Reading a designed interface on a GNAT acetyltransferase domain, variant by variant

The target is a GNAT acetyltransferase domain-containing protein from Epibacterium ulvae. Enzymes of this family move an acetyl group from acetyl-CoA onto an acceptor molecule.

Target sequence: MSGSIRGNETFRRAVLSDSGDISRVLIRSIKELCYLDHQGDAAKIADWCANKSPDHVLAWLESGADIWVCEDASTLLGVGGLRREEITLLYLQPTAVGRGVGKTLLSHLESEMLHSGVETAKLNATKTGLPFYLSQGWAQTGGETSCGQQSCLEMQKTLAR

The binder is a 72-residue minibinder, and the first incumbent is this design.

Starting binder sequence: MRIELPEGPEEEDEARLYRAFRRIKGLRFRAERRDGRVVIDAWTDEPEGSPAYERLRRRLEWMVEGSFRPLR

The predicted pose of the binder on its target:
């Protein structure tokens, strides 16, 4: 009764060969988990996914973008991106929702930023992501702003060991 | 042929992007600092409008965007 099954989740930097799997996680997450942002509108979904193809992700990785993946066996569960003091993306495979993967991945990204000397982390949250970030100690610092055809909310968190 | 690149990266991303571009075969490029930004000029022997030219142009464009833009 006391045992709960947790995958053998591992966190690692993405490599070029992950580009296809990363693309699939991003696209599935947008389509299946972000209804609050796109309301199922095909044009909004297409616009949001337009830069998430395997070739786009490959180019990001080639450019040296700091992307991390959370995986269980050979399955990617989550993708997170960093640039300096900003979390640039955080997406979960739909099947990973409710398993603590998001919290663990976010904590890992925050730790990476903290160890790099970042004191105040920033991100632009989707409506879908807002409650999650609030629950993890992030605070909204601005009103809505444009993110393509959707709006985002500026958030910050003071990092501490 | 000259490759038109969109908005240049911020100065802080210049070294990372320079290292990335250097690994691309058949690409000649120059990066210069101007007004707090990096202006990148790039050239290839591929004919303008050819499939190879267009693939390279898109690849470079996306690398620039991935260097310093939110990826959301």
């Amino acid at each position: 009764m006391s045992g709960s099954i947790r995958g053998n989740e591992t966190f690692r930097r993405a490599v070029l060969s992950d580009s296809g799997d990363i693309s699939r996680v991003l696209i599935r997450s947008i389509k299946e988990l972000c209804y609050l942002d796109h309301q199922g509108d095909a044009a909004k979904i297409a616009d949001w996914c337009a830069n998430k193809s395997p070739d786009h992700v490959l180019a990001w990785l080639e450019s040296g973008a700091d992307i991390w993946v959370c995986e269980d066996a050979s399955t990617l569960l989550g993708v997170g991106g960093l640039r300096r003091e900003e979390i640039t993306l955080l997406y979960l495979q739909p099947t990973a929702v409710g398993r603590g993967v998001g919290k663990t991945l976010l904590s890992h990204l925050e730790s990476e930023m903290l160890h790099s000397g970042v004191e105040t982390a920033k991100l632009n949250a989707t409506k879908t992501g807002l409650p999650f970030y609030l629950s993890q100690g992030w605070a909204q610092t601005g009103g809505e702003t444009s993110c393509g055809q959707q709006s985002c909310l500026e958030m910050q968190k003071t990092l501490a060991r | 042929m000259r490759i038109e690149l969109p908005e240049g990266p911020e100065e802080e991303d210049e070294a990372r992007l320079y290292r990335a571009f250097r690994r691309i075969k058949g690409l000649r490029f120059r990066a210069e600092r101007r007004d707090g930004r990096v202006v990148i000029d790039a050239w290839t022997d591929e004919p303008e409008g050819s499939p190879a030219y267009e693939r390279l142009r898109r690849r470079l464009e996306w690398m620039v965007e991935g260097s310093f833009r939110p990826l959301r």

The site on the target mixes several kinds of surface. Its helices contribute Trp48, Asp55, His56, Ala59, Trp60, Glu62 and Ser63. Its strands add Arg83, Thr88, Leu89, Tyr91, Asn124, Ala125, Cys147 and Cys152, and its loops bring Asn51, Lys52, Gly64, Ala65, Arg84 and Thr126. A binder therefore meets acidic, basic, aromatic and greasy patches close together. Structures and outcomes alike are computed here, not measured in a laboratory.

What happens with methionine in place of Phe68, in helix 2, together with isoleucine in place of Leu71, in the loop after it?

Result: predicted affinity holds about level, and the incumbent stays. Binder residue 68 makes only slight contact with the target's Arg83 before and after. Isoleucine 71 still rests against the target's Trp60 and Leu89, but its backbone hydrogen bond to the target's Lys52 is gone, while binder Arg72 gains one to the target's Tyr91. Both mutations swap one nonpolar side chain for another, which may be why so little changes.

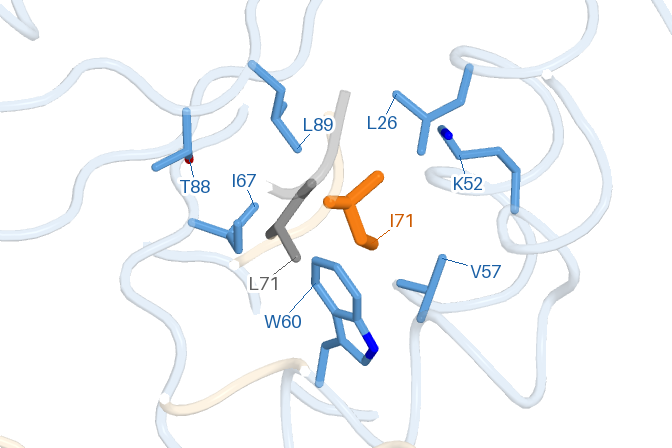
Isoleucine in place of Leu71, with the old side chain in gray, the new one in orange, and target residues including Lys52, Trp60 and Leu89 in blue. In every panel, a dashed line is a polar contact in that particular model; the text goes by what most predictions agree on, which may be fewer bonds.

What does serine do in place of Trp62, in helix 2?

Result: predicted affinity falls by a large margin, so Trp62 stays. In the incumbent this tryptophan lies against the target's Asp55 and His56 and hydrogen-bonds to His56. The serine variant has no reliably modelled placement, so its own contacts cannot be read. A likely reason is size: serine is too small to replace the surface of a large aromatic ring.

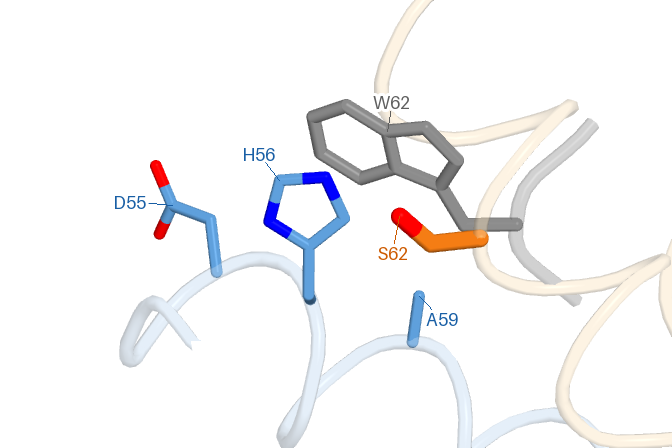
Serine in place of Trp62, near the target's Asp55, His56 and Ala59.

Can the design take serine in place of Met63, in helix 2, along with leucine in place of Arg72, at the tail end?

Result: predicted affinity falls, and neither mutation is kept. Met63 had been nestled against the target's Ala59, Glu62 and Ser63. Arg72 had a salt bridge with the target's Glu86, hydrogen bonds to Lys52 and Asn124, and contact with Asn124 and Cys147. The variant's pose is too uncertain to show what replaces these. Serine gives up nonpolar bulk and leucine gives up charge, but the pair cannot say which matters more.

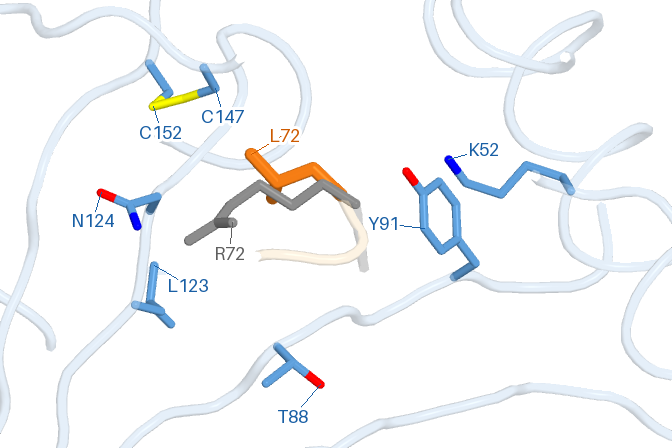
Leucine in place of Arg72, near target residues including Lys52, Asn124 and Cys147.

What if leucine stands in place of Ser67, late in helix 2?

Result: predicted affinity rises, and this variant becomes the incumbent. The backbone hydrogen bond from residue 67 to the target's Arg83 survives, and the leucine side chain adds contact with the target's Ser63. Elsewhere, binder Glu65 gains a hydrogen bond to the target's Asn51, while binder Arg16 loses its hydrogen bond to the backbone of Ser63. The gain probably reflects the larger, nonpolar side chain covering more of the target.

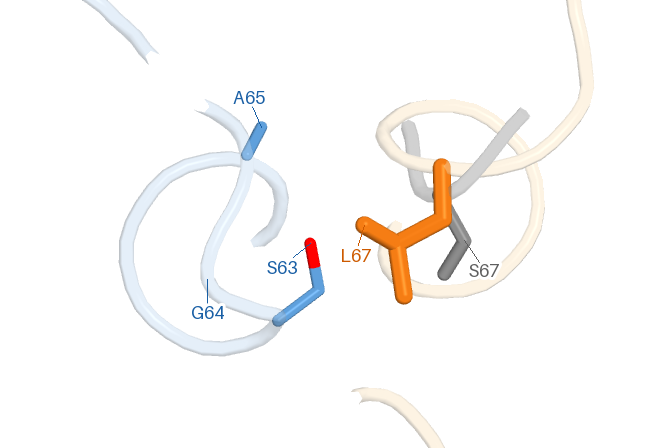
Leucine in place of Ser67, beside the target's Ser63, Gly64 and Ala65.

With Leu67 in place, what follows from alanine in place of Pro9, in the loop before helix 1, and tyrosine in place of Trp62?

Result: predicted affinity rises again, and both mutations are carried forward. Residue 9 has no steady contact with the target in either form. Tyrosine 62 keeps to the target's Asp55 and His56 and reaches Ala59 as well, though the hydrogen bond to His56 is no longer seen. Tyrosine is still aromatic, which may be what this spot needs. Because the mutations came together, the gain cannot be assigned to either one.

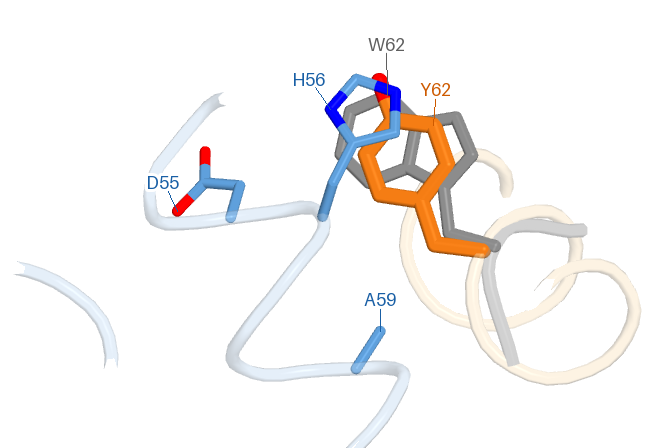
Tyrosine in place of Trp62, near the target's Asp55, His56 and Ala59.

How does the new incumbent respond to methionine in place of Arg16, in helix 1, and histidine in place of Phe68?

Result: predicted affinity drops steeply, and the incumbent is unchanged. Arg16 had only light contact with the target's Ser63 and Gly64, and methionine settles against Gly64. Histidine 68 loses even the faint touch on the target's Arg83. Nearby, binder Leu67 no longer contacts Ser63, and binder Arg69 loses its backbone hydrogen bond to Arg83. These losses fit the direction of the result, but not which mutation causes it.

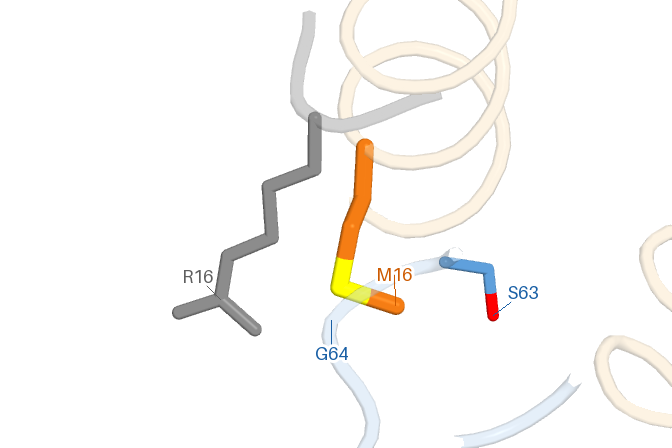
Methionine in place of Arg16, near the target's Ser63 and Gly64.

Is there room for larger rings, with tyrosine in place of Met63 and phenylalanine in place of Leu67?

Result: the predicted affinity is far lower, and Met63 and Leu67 remain. In the incumbent, Met63 sits against the target's Ala59, Glu62 and Ser63, while Leu67 touches Ser63 and hydrogen-bonds through its backbone to Arg83. No dependable pose emerges for the variant. Two bulky rings may be too large for this stretch, though the pair leaves open whether one alone would be tolerated.

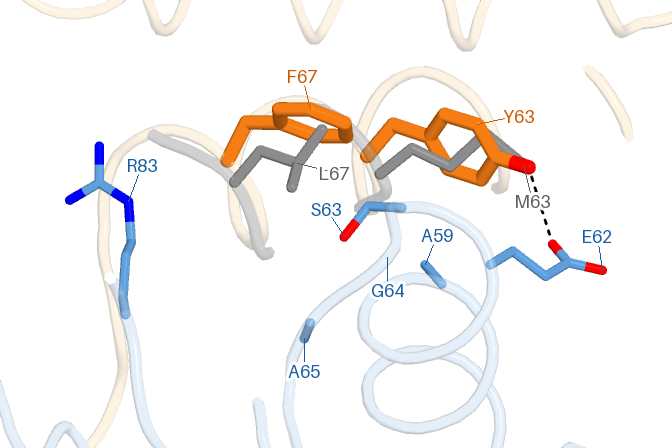
Tyrosine in place of Met63 and phenylalanine in place of Leu67, near target residues including Ala59, Ser63 and Arg83.

What does methionine do in place of Arg72, in the tail?

Result: predicted affinity rises, and methionine 72 joins the incumbent. The backbone hydrogen bond to the target's Lys52 is kept. The side chain, which had rested on the target's Cys147 and Cys152, now rests on Asn124 and Cys147. A plausible reason is that an uncharged, flexible side chain suits the surface around Cys147 better than a charged one.

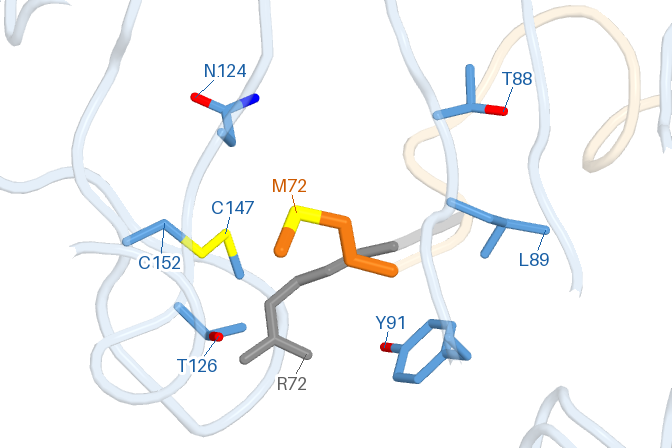
Methionine in place of Arg72, near target residues including Asn124, Cys147 and Cys152.

Does a single added hydroxyl matter, with tyrosine in place of Phe68?

Result: it does in the model, where predicted affinity falls sharply, so Phe68 stays. The direct contacts do not explain this, since either side chain only grazes the target's Arg83. Around it, binder Glu65 loses a hydrogen bond to the target's Trp60, and binder Gly66 and Arg69 lose backbone hydrogen bonds to Arg83. New contacts from binder Arg16 and Leu71 do not make up for it.

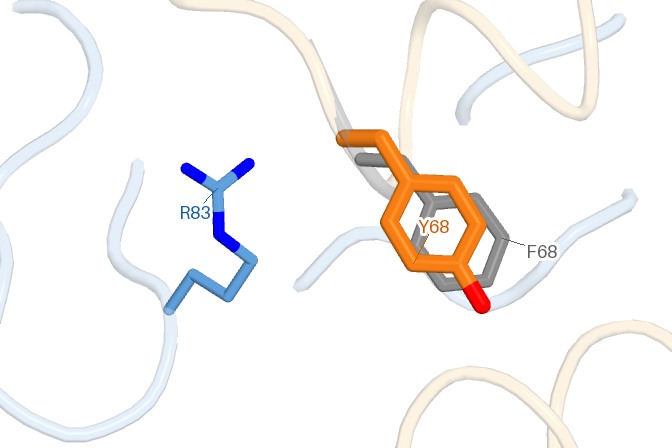
Tyrosine in place of Phe68, beside the target's Arg83.

What happens with glutamate in place of Asp13, in helix 1, and arginine back in place of Met72?

Result: predicted affinity falls, and Asp13 and Met72 are retained. Glutamate 13 forms salt bridges with the target's Arg83 and Arg84, where aspartate had only the one to Arg84. Arginine 72 regains a salt bridge with the target's Glu86 and still rests on Asn124 and Cys147. Yet Glu65, Gly66 and Arg69 of the binder each lose a hydrogen bond to the target. The added charge pairs evidently do not compensate, and the two mutations cannot be separated.

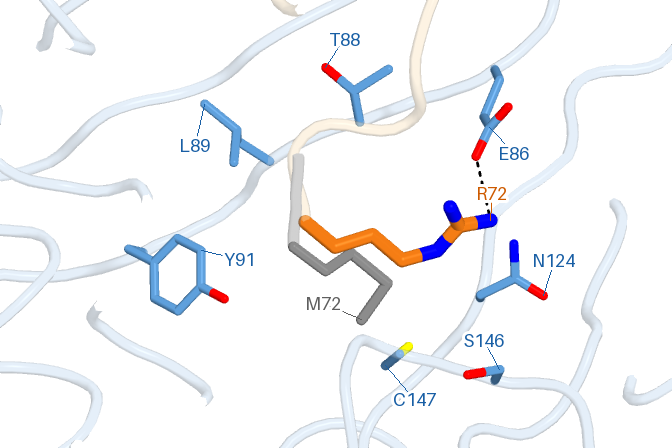
Arginine in place of Met72, near target residues including Glu86, Asn124 and Cys147.

Would a slightly larger side chain help in helix 1, with valine in place of Ala20?

Result: predicted affinity goes down, and Ala20 is kept. Both side chains contact the target's Ser63, but with valine, binder Arg23 loses its hydrogen bond to the backbone of the target's Glu62. Valine's extra bulk may crowd a close approach.

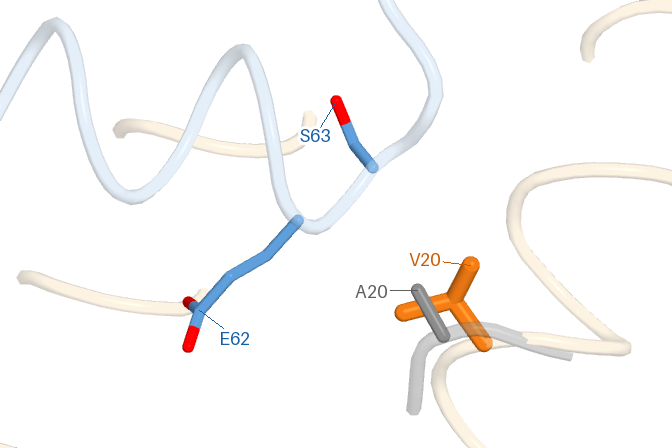
Valine in place of Ala20, near the target's Glu62 and Ser63.

What if the smallest residue in helix 2 becomes a large one, with phenylalanine in place of Gly66?

Result: predicted affinity falls far below the incumbent's, and Gly66 stays. Phenylalanine actually adds contacts, touching the target's Trp60, Ser63 and Ala65 while keeping the backbone hydrogen bond to Arg83. In exchange, binder Tyr62 loses Ala59, and binder Met63 loses both its backbone hydrogen bond to Ser63 and its contact there. The likely problem is size, with the ring displacing neighbors that already fit.

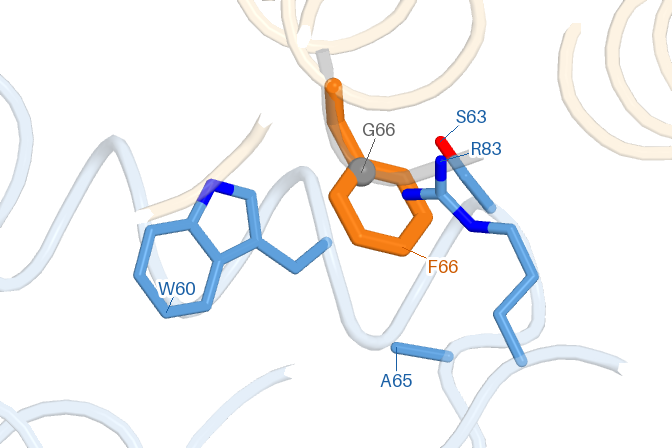
Phenylalanine in place of Gly66, near the target's Trp60, Ser63, Ala65 and Arg83.

How does the site take glutamate in place of Arg59, early in helix 2?

Result: very poorly in the model, with a large fall in predicted affinity, and Arg59 stays. That arginine forms a salt bridge with the target's Glu62. The variant has no trustworthy pose, but glutamate would bring a second negative charge where a positive one had been paired, so repulsion is a reasonable inference.

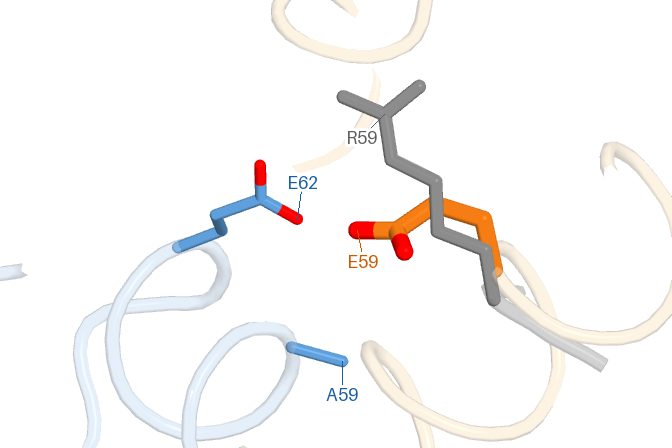
Glutamate in place of Arg59, laid onto the earlier design's pose, near the target's Ala59 and Glu62.

And if the charge at this position is simply removed, with alanine in place of Arg59?

Result: predicted affinity again falls a long way, and the incumbent holds. Alanine cannot form the salt bridge with the target's Glu62, and again the model gives no clear pose. Since a neutral residue also does badly, losing the positive charge appears harmful even without repulsion.

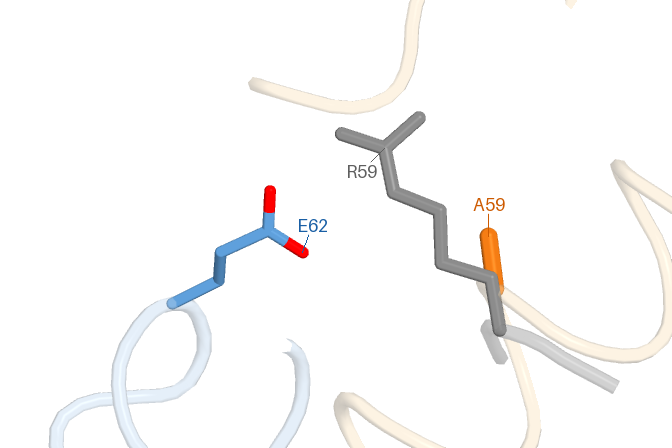
Alanine in place of Arg59, laid onto the earlier design's pose, near the target's Glu62.

What does lysine do in place of Glu65, in the middle of helix 2?

Result: predicted affinity collapses, and Glu65 is kept. Glutamate hydrogen-bonds to the target's Asn51 and Trp60 and lies against Trp60, whereas lysine finds no lasting contact. Binder Met63, Gly66 and Arg69 also lose backbone hydrogen bonds to the target. Reversing the charge probably removes an interaction that lysine cannot replace.

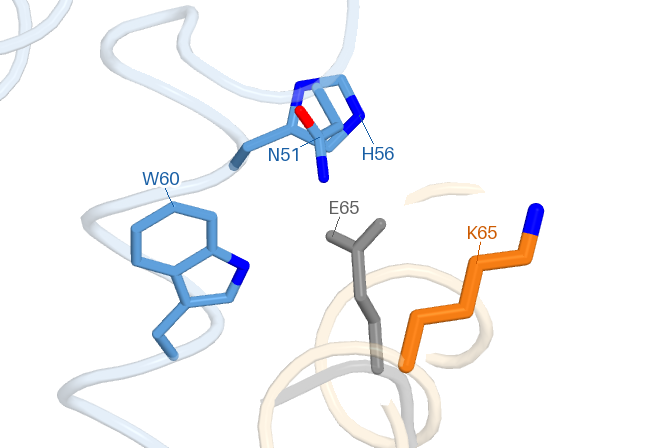
Lysine in place of Glu65, near the target's Asn51, His56 and Trp60.

Does the same lysine in place of Glu65 fare differently alongside methionine in place of Phe68?

Result: no, predicted affinity is still far lower, and the incumbent stands. Lysine 65 again lacks steady contact, and methionine 68 only brushes the target's Arg83. Binder Asp13 gains a salt bridge with Arg83, but Tyr62 loses its contact with Ala59. Lysine 65 is enough to account for a large fall, so this pair says little about methionine 68.

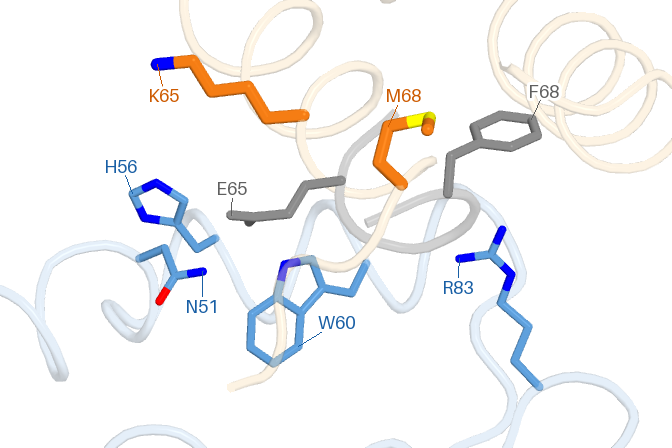
Lysine in place of Glu65 and methionine in place of Phe68, near the target's Asn51, His56, Trp60 and Arg83.

The best design overall is therefore the incumbent carrying alanine 9, tyrosine 62, leucine 67 and methionine 72. Its predicted affinity is far above that of the starting design, and its modelled interface is confident.

Final binder sequence: MRIELPEGAEEEDEARLYRAFRRIKGLRFRAERRDGRVVIDAWTDEPEGSPAYERLRRRLEYMVEGLFRPLM

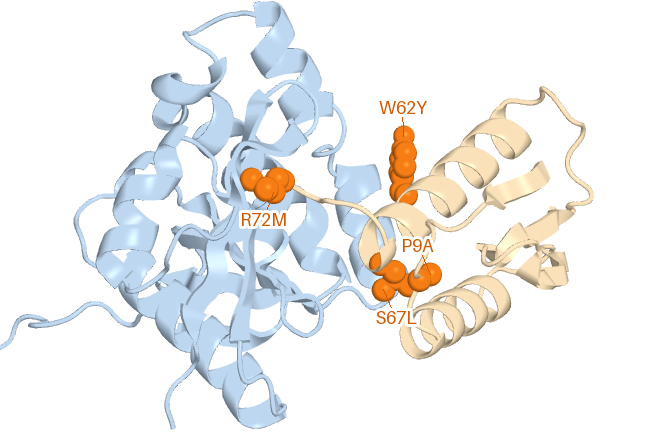
The whole final complex, with the target in pale blue, the binder in pale orange, and the side chains that differ from the start as orange spheres.

What does this target want from a binder? The predictions favor a helix 2 that carries most of the interface. At position 59 they favor a positive charge to pair with the target's Glu62, since both a neutral and a negative replacement do badly. At 62 they favor an aromatic side chain beside Asp55 and His56; serine fails, while tyrosine's advantage over tryptophan stays tied to the change at 9. At 65 they favor glutamate, facing Asn51 and Trp60, and speak against lysine.

Size matters too. Glycine at 66 and alanine at 20 are favored over the bulkier residues tried. Leucine at 67 is favored over serine, while phenylalanine there was tried only with a second mutation. Methionine at 63 looks suitable, but both replacements came in pairs, so that lesson is tentative. Phenylalanine at 68 is favored over tyrosine for reasons the contacts do not show.

In the tail, the predictions favor methionine over arginine at 72, near Asn124 and Cys147; leucine was never tested there alone. The broader lesson is that added contacts or salt bridges do not guarantee a better prediction when they cost the contacts around them.